Student: A tryptophan sits among the strands at this site on a cystatin domain-containing protein from Glossina, the tsetse fly. What does a binder need to fit around it?

The target sequence is: MLFCKLCVLTILTFASGLEATVDRSGDVTEIENLNEVTKVLENSLSKLAAGEGPKYKLSKLHSAMEGRGVYGKAYYIDADLIDESGKTKICSLSTWSTYDSNEIKITFRCDGEQKLVRKHSL

The starting minibinder, 68 residues in three helices, is: NKELIKILGVIGDIAYKIVKESGNEEVKEIIISILERILEIAKELEKKGEDMKLVIKILYMILDMLDD

Co-folded model of the target and the binder:
């Protein structure tokens, strides 16, 4: 068990060896207060519904992580969504936006479905 | 496992920097392939009883960040 965890860590360290690690890069935290993330997600879902789709609504937000990097900010969200037909979807979502763009990319991974990538303007 | 989470976040920033600054699809494909292999290893470890849930979530965040 310990050896396997060390193997994963060693592989990750080797893959990043071209650039020196700095203290200020990469900050990934679990979000305890989900209220702000819920508002962010509902806004994104609303914008997609008004645009190219999909037309999903948030049923329940279970958990979220935030990643703050040098180039941008990401969320990873576990949530239940409701589609147009009223069917509940169990999904994992990731969002990505760079600090220098006015665009958010959202990736949906819902159980039993193919990955779906969408973008919308801030 | 705070140390592993921190290392993964750093890897994500470095991977994004390399892909963005190179502008080279071959470099991007190589980095994605490495990350996908690491993701597969993490999933295998989870099947064997290791607690890899956060590692897997972070790897998906990084891969999605790199995806066009």
């Amino acid at each position: 068990m310990l050896f396997c965890k060390l193997c994963v860590l060693t592989i990750l360290t080797f893959a990043s060896g071209l650039e020196a690690t700095v203290d200020r890069s990469g900050d990934v935290t679990e979000i305890e207060n989900l209220n702000e993330v819920t508002k962010v997600l509902e806004n994104s879902l609303s914008k997609l519904a008004a645009g190219e789709g999909p037309k999903y609504k948030l049923s329940k937000l279970h958990s979220a992580m935030e990643g703050r990097g040098v180039y941008g900010k990401a969320y990873y969200i576990d949530a239940d969504l409701i589609d147009e037909s009223g069917k509940t979807k169990i999904c994992s979502l990731s969002t990505w936006s760079t600090y220098d763009s006015n665009e958010i990319k959202i990736t949906f991974r819902c159980d039993g479905e193919q990955k779906l990538v969408r973008k919308h303007s801030l | 496992n705070k140390e592993l989470i921190k290392i993964l976040g750093v890897i994500g920033d470095i991977a994004y920097k390399i892909v963005k600054e190179s502008g080279n699809e071959e470099v991007k494909e190589i980095i994605i392939s490495i990350l996908e292999r690491i993701l597969e290893i993490a999933k295998e470890l989870e099947k064997k009883g290791e607690d890899m849930k956060l590692v897997i979530k972070i790897l998906y965040m990084i891969l999605d960040m790199l995806d066009d």

Tutor: That is the target's Trp96, which the binder touches with its first and third helices. Every structure and outcome here is computed, with no measurement to confirm it. Each trial is compared with the parent, the best design so far.

Student: Trial 1 gives the binder valine in place of Ile58. What happens?

Tutor: It scores above the start and becomes the parent. On the third helix, isoleucine touches the target's Val28 and Met65, while valine, one carbon smaller, keeps only Met65. Less bulk may let the helix settle more comfortably against the strands.

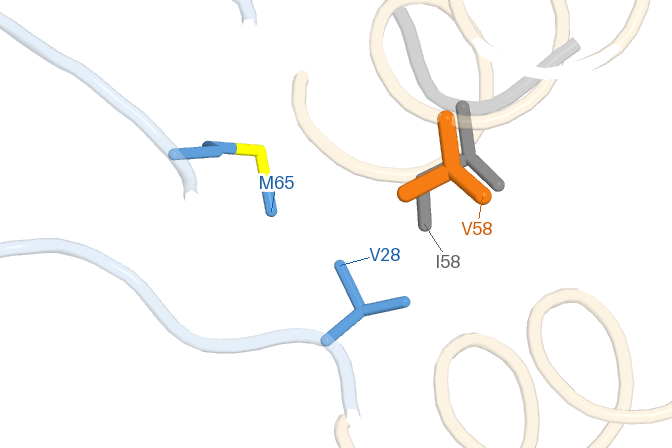
Valine (orange) in place of Ile58 (gray), with the target's Val28 and Met65 in blue. Only one of the repeated predictions is pictured each time, with dashes for its possible hydrogen bonds; the text counts only contacts that most of the models share.

Student: Trial 2 has leucine in place of Met61.

Tutor: That is predicted to be neutral, so the parent stays. This third-helix methionine lies against the target's Ala74, Tyr75 and Tyr76. Leucine gives up Tyr75 but adds the target's Met65 and Ser94, so either hydrophobic side chain seems able to cover the patch.

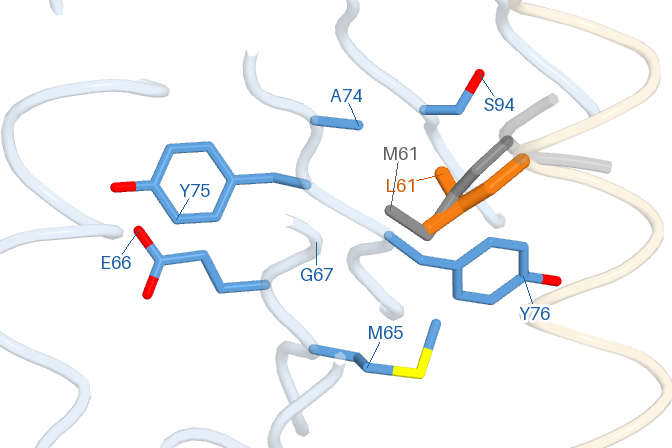
Leucine in place of Met61, near the target's Met65, Ala74, Tyr75, Tyr76 and Ser94.

Student: What about trial 3, with glutamine in place of Asp13 and methionine in place of Leu54?

Tutor: The pair scores below the parent. On the first helix, Asp13 hydrogen-bonds to the backbone of the target's Gly26 and Val70, whereas glutamine merely rests against Gly69. On the third helix, position 54 keeps the target's Met65 but loses Glu30, and the binder's Val58 slips off that methionine. Either change could be responsible.

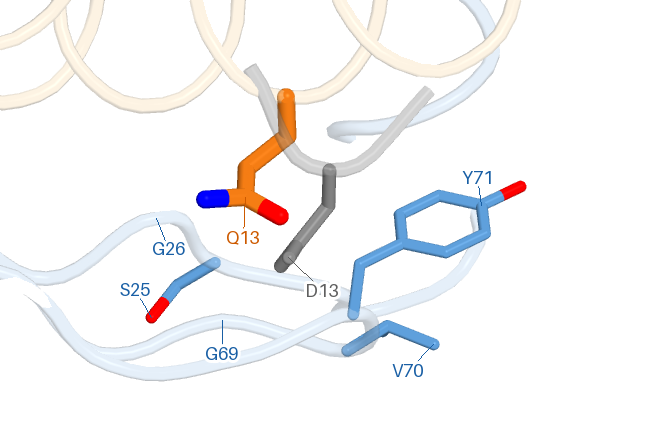
Glutamine in place of Asp13, beside the target's Gly26, Gly69 and Val70.

Student: Trial 4 puts glutamine in place of Lys57 and glutamate in place of Asp67.

Tutor: It is a predicted loss. Glutamine still lies against the target's Met65 and Tyr76 from the third helix, but it lacks the charge for lysine's salt bridge to the target's Asp78. The binder's Asp13 also loses its bond to the target's Gly26. In the binder's tail, glutamate preserves aspartate's contacts, which makes position 57 the likelier cause.

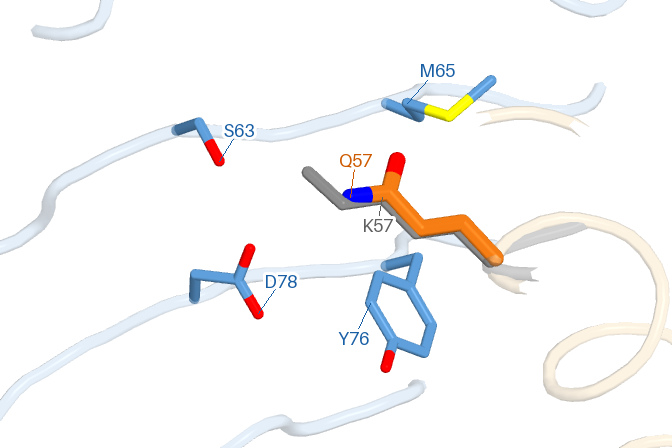
Glutamine in place of Lys57, with the target's Met65, Tyr76 and Asp78.

Student: And trial 5, tryptophan in place of Leu66?

Tutor: It is predicted to weaken binding greatly. At the end of the third helix, both side chains only graze the target's Lys105, so local contacts don't explain it. Elsewhere, the target's Trp96 and Tyr71 lose the binder's Tyr16 and Lys17 respectively, while the binder's Met61 gains the target's Val28 and Trp96. The large ring may shift how the binder sits.

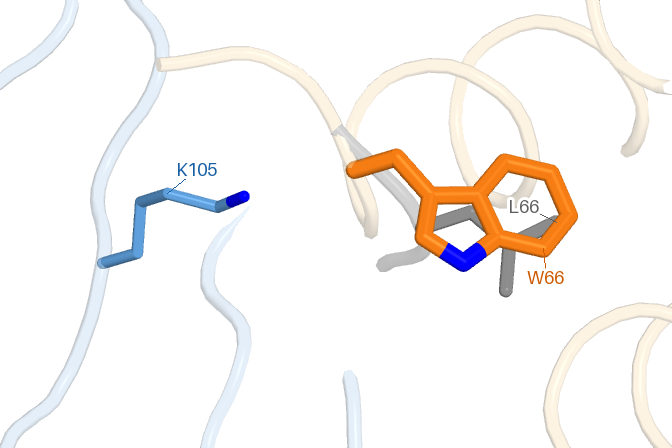
Tryptophan in place of Leu66, near the target's Lys105.

Student: Trial 6 combines leucine in place of Ile11 with glutamate in place of Asp67.

Tutor: It scores level with the parent and is not kept. Position 11, on the first helix, loses the target's Leu12, and the binder's Met65 loses a backbone hydrogen bond to the target's Lys105. Glutamate again keeps the tail's links to the target's Lys105 and Lys115. Its apparent harmlessness here also points to position 57 in trial 4.

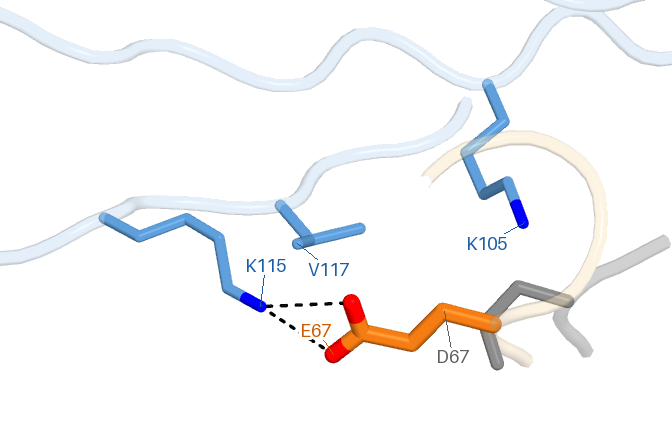
Glutamate in place of Asp67, with the target's Lys105, Lys115 and Val117.

Student: Trial 7 has leucine in place of Gly9 and phenylalanine in place of Asp64.

Tutor: By the model, this design is far less likely to bind, and it cannot be placed reliably on the target. In the parent, Gly9 on the first helix skims the target's Gly26 and Val28. Asp64, on the third, hydrogen-bonds to the target's Ser94 and pairs with Arg109. Crowding at either position, or losing those polar links, could account for it.

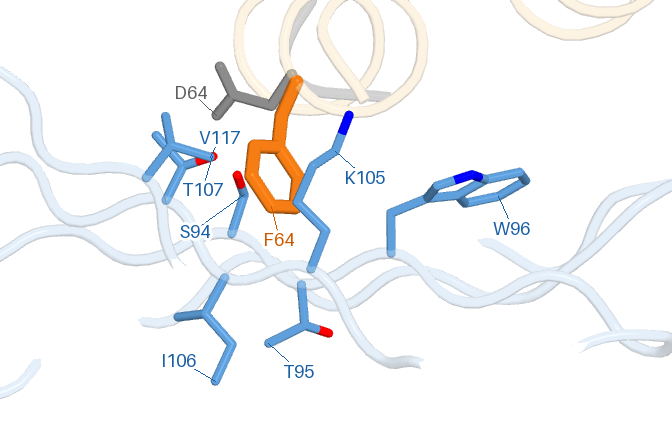
Phenylalanine in place of Asp64, overlaid on the parent's pose near the target's Ser94, Trp96, Lys105 and Thr107.

Student: How does trial 8 fare, with threonine in place of Lys6 and methionine in place of Lys57?

Tutor: It scores far below the parent. Position 6, on the first helix, hardly reaches the target's Gly26 either way. Methionine keeps lysine's packing but not the bridge to the target's Asp78. Hydrogen bonds to the target's Gly26 and Lys105 also go, though one to Tyr71 appears. The missing charge at 57 is again a suspect, but the two changes are not separated.

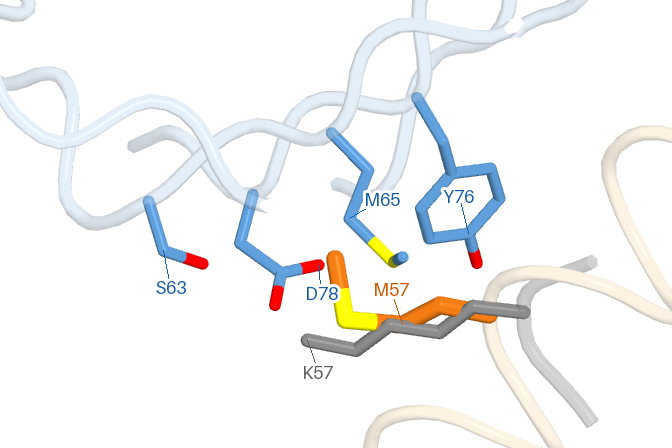
Methionine in place of Lys57, beside the target's Met65, Tyr76 and Asp78.

Student: Trial 9 puts arginine in place of Lys20 and serine in place of Asp67.

Tutor: This is a predicted gain, and both changes join Val58 in the new parent. Lys20, on the first helix, has no lasting contact, but arginine's broad, charged end can offer more: the residue lies against the target's Tyr71 and forms a salt bridge with Asp100. Serine keeps the backbone bond to the target's Lys105 and gives up the bridge to Lys115. Arginine looks the likelier contributor, though this trial cannot divide the credit.

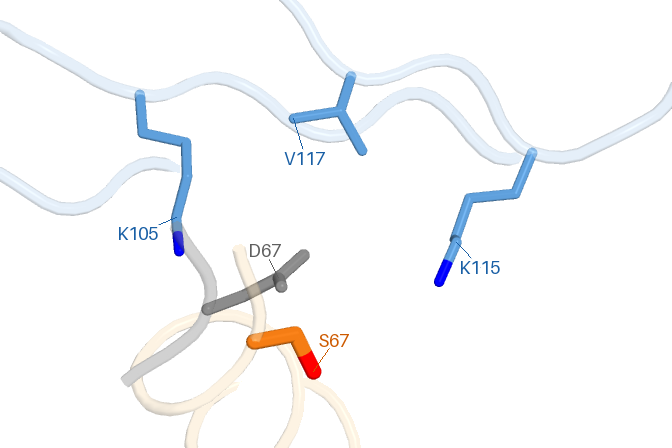
Serine in place of Asp67, near the target's Lys105, Lys115 and Val117.

Student: Trial 10 has phenylalanine in place of Lys57.

Tutor: The predicted loss is large, and no dependable bound arrangement emerges. This time position 57 changes alone. A rigid, uncharged ring cannot pair with the target's Asp78 and may fit poorly beside Met65 and Tyr76. All three replacements remove the positive charge and all three designs drop, suggesting that the charge matters.

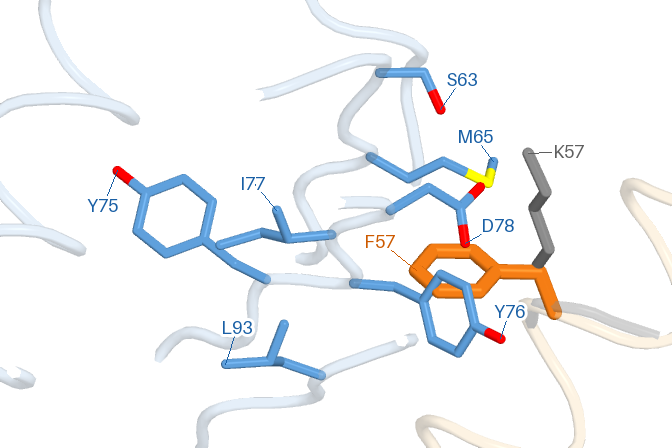
Phenylalanine in place of Lys57, overlaid on the parent's pose by the target's Met65, Tyr76 and Asp78.

Student: What of trial 11, serine in place of Asn24?

Tutor: The prediction is essentially unchanged, and the parent stands. Neither residue makes a steady contact with the target from this binder loop.

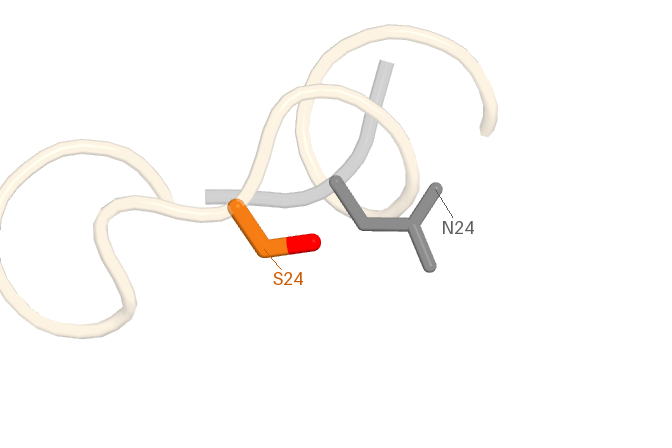
Serine in place of Asn24, with no target residue near enough to draw.

Student: Trial 12 puts tyrosine in place of Asp13.

Tutor: It is predicted to be strongly deleterious. Tyrosine hydrogen-bonds to the backbone of the target's Gly67 and Arg68 and reaches Trp96, but abandons aspartate's hold on Val70. The small acid may suit that target loop better, though the contacts alone don't explain so large a drop. Touching more of the target does not guarantee a better design.

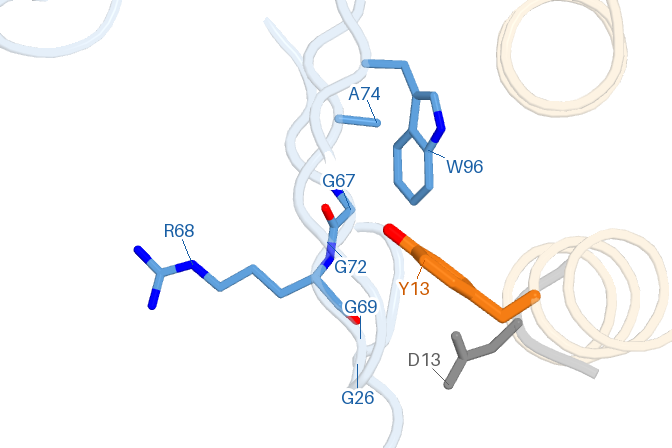
Tyrosine in place of Asp13, among the target's Gly67, Arg68, Gly69 and Trp96.

Student: And asparagine in place of Leu45, in trial 13?

Tutor: It scores about the same and is not carried forward. Leu45, on the second helix, has no stable partner on the target, and asparagine only brushes the target's Met1 and Cys4. New contacts elsewhere with the target's Met1 and Val8 bring no evident benefit.

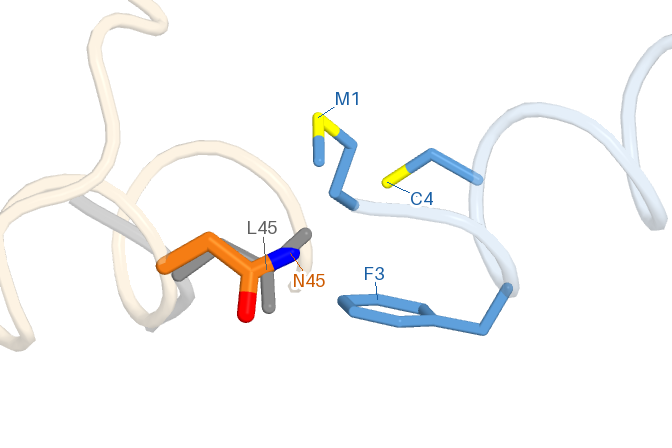
Asparagine in place of Leu45, near the target's Met1, Phe3 and Cys4.

Student: Trial 14 has tyrosine in place of Leu4 and serine in place of Met61.

Tutor: Together they bring a large predicted loss, leaving the binder's placement uncertain. Leu4, on the first helix, has no steady contact in this parent, whereas Met61 covers the target's Ala74, Tyr75 and Tyr76. Small, polar serine probably cannot fill that space as methionine and leucine do, although the tyrosine may also do harm.

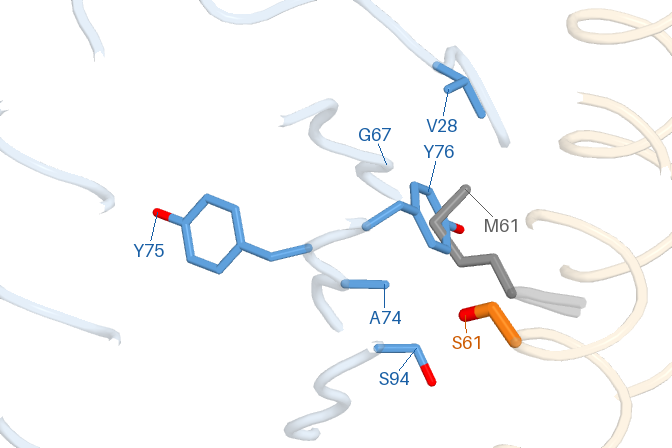
Serine in place of Met61, with the target's Ala74, Tyr75 and Tyr76.

Student: Trial 15 puts tyrosine in place of Arg20.

Tutor: That is predicted to weaken binding. Tyrosine still meets the target's Tyr71, but the salt bridge to Asp100 is gone. Since this change comes alone, it suggests that arginine's charge adds something packing cannot supply.

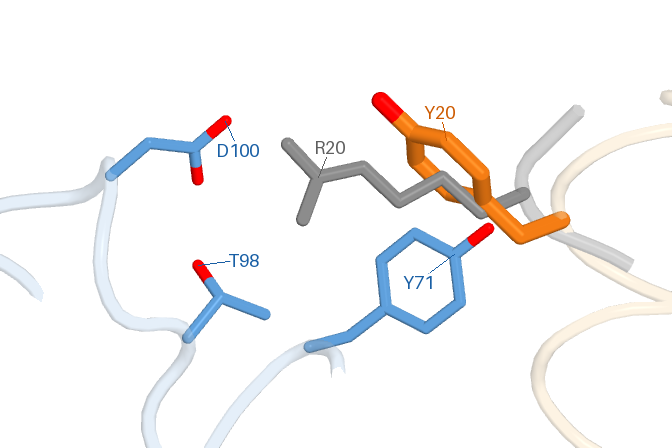
Tyrosine in place of Arg20, beside the target's Tyr71, Thr98 and Asp100.

Student: What does histidine in place of Asp64 do in trial 16?

Tutor: It scores below the parent. Histidine touches more of the target's strands and hydrogen-bonds to Thr107 and the backbone of Ser94 and Lys105, but it loses the salt bridge to the target's Arg109. The added contacts apparently fail to make up for that charge pair.

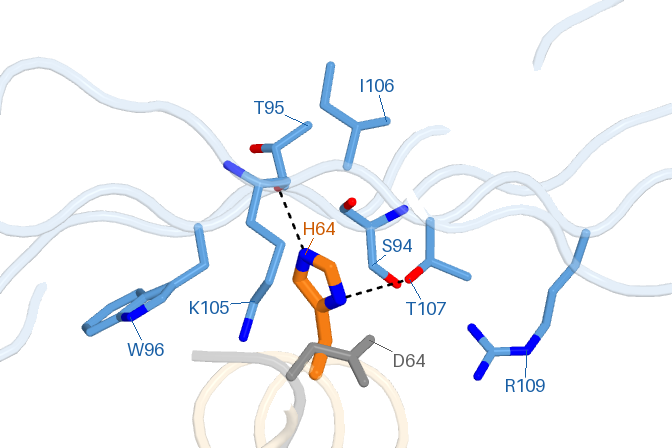
Histidine in place of Asp64, with the target's Ser94, Lys105, Thr107 and Arg109.

Student: Trial 17 has valine in place of Lys48.

Tutor: The change is predicted to be neutral, so lysine stays. From the second helix, valine touches the target's Met1 where lysine has no regular contact. As in trial 13, reaching that end of the target seems to add little.

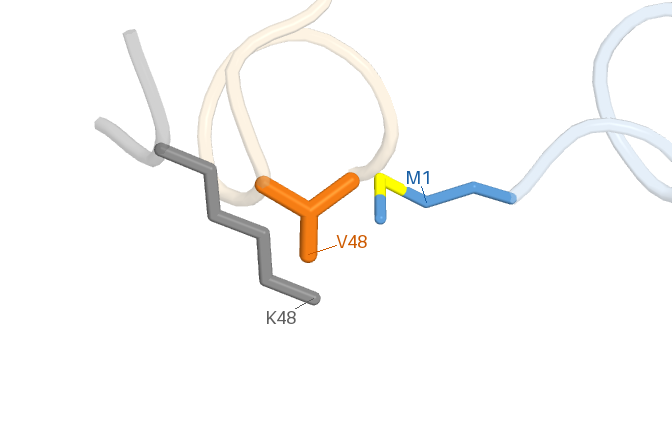
Valine in place of Lys48, near the target's Met1.

Student: And trial 18, phenylalanine in place of Val58?

Tutor: The model makes it much less likely to bind. The ring meets the target's Val28 instead of Met65, while the binder's Arg20 and Leu54 lose their packing against the target's Tyr71 and Glu30 respectively. With valine ahead of isoleucine and far ahead of phenylalanine, room here appears limited.

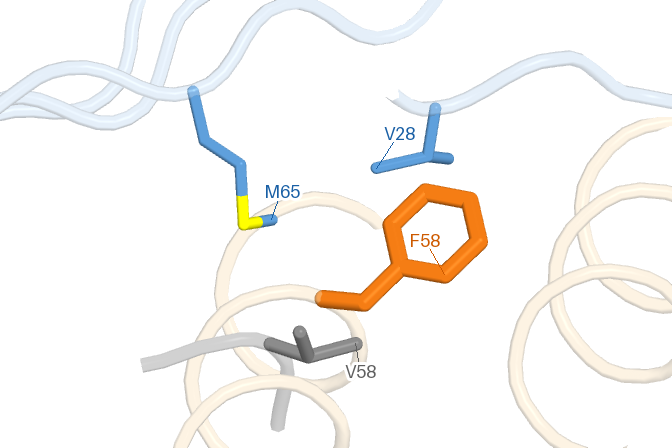
Phenylalanine in place of Val58, with the target's Val28 and Met65.

Student: Trial 19 combines phenylalanine in place of Asp13 with glutamate in place of Tyr60.

Tutor: It scores on a par with the parent, which is retained. Phenylalanine loses the bond to the target's Val70 and spreads over Gly26, Gly67, Arg68, Gly69 and Trp96. On the third helix, Tyr60 rests against the target's Tyr76 and Arg109; glutamate hydrogen-bonds to the former and forms a salt bridge with the latter. That might offset a cost at 13, or phenylalanine might be tolerated where tyrosine is not. Neither change is tested alone.

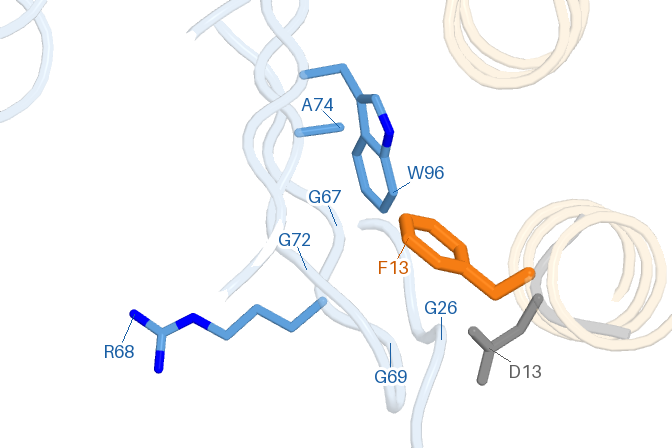
Phenylalanine in place of Asp13, among the target's Gly26, Gly67, Arg68, Gly69 and Trp96.

Student: Which design is best overall?

Tutor: The one from trial 9, carrying Val58, Arg20 and Ser67. Together these changes are predicted to strengthen binding over the start, and the interface is modelled with confidence.

Its sequence is: NKELIKILGVIGDIAYKIVRESGNEEVKEIIISILERILEIAKELEKKGEDMKLVIKVLYMILDMLSD

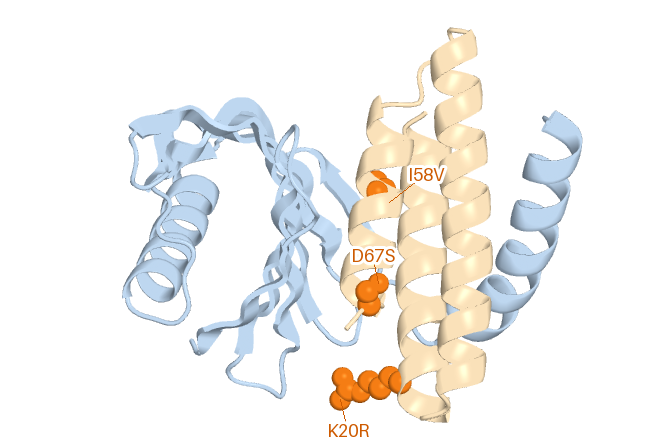
The final complex, with the target pale blue, the binder pale orange and the side chains that differ from the start as orange spheres.

Student: So what does this target want from a binder?

Tutor: The predictions favor hydrophobic packing flanked by matched charges. On the binder's third helix, that means compact valine at 58 against the target's Met65, and methionine or leucine at 61 over the target's Ala74 and Tyr76. The binder's Tyr16 and Met65 cover the target's Trp96, though neither is varied. The favored charges are lysine at 57, aspartate at 64 and arginine at 20, facing the target's Asp78, Arg109 and Asp100 respectively. Aspartate at 13 is the best-supported choice for the target's Val70 loop, while the binder's tail seems not to need an acid at 67.

The predictions argue against large rings at 57, 58 and 66, against tyrosine at 13, and against trading any of those three salt bridges for extra contact.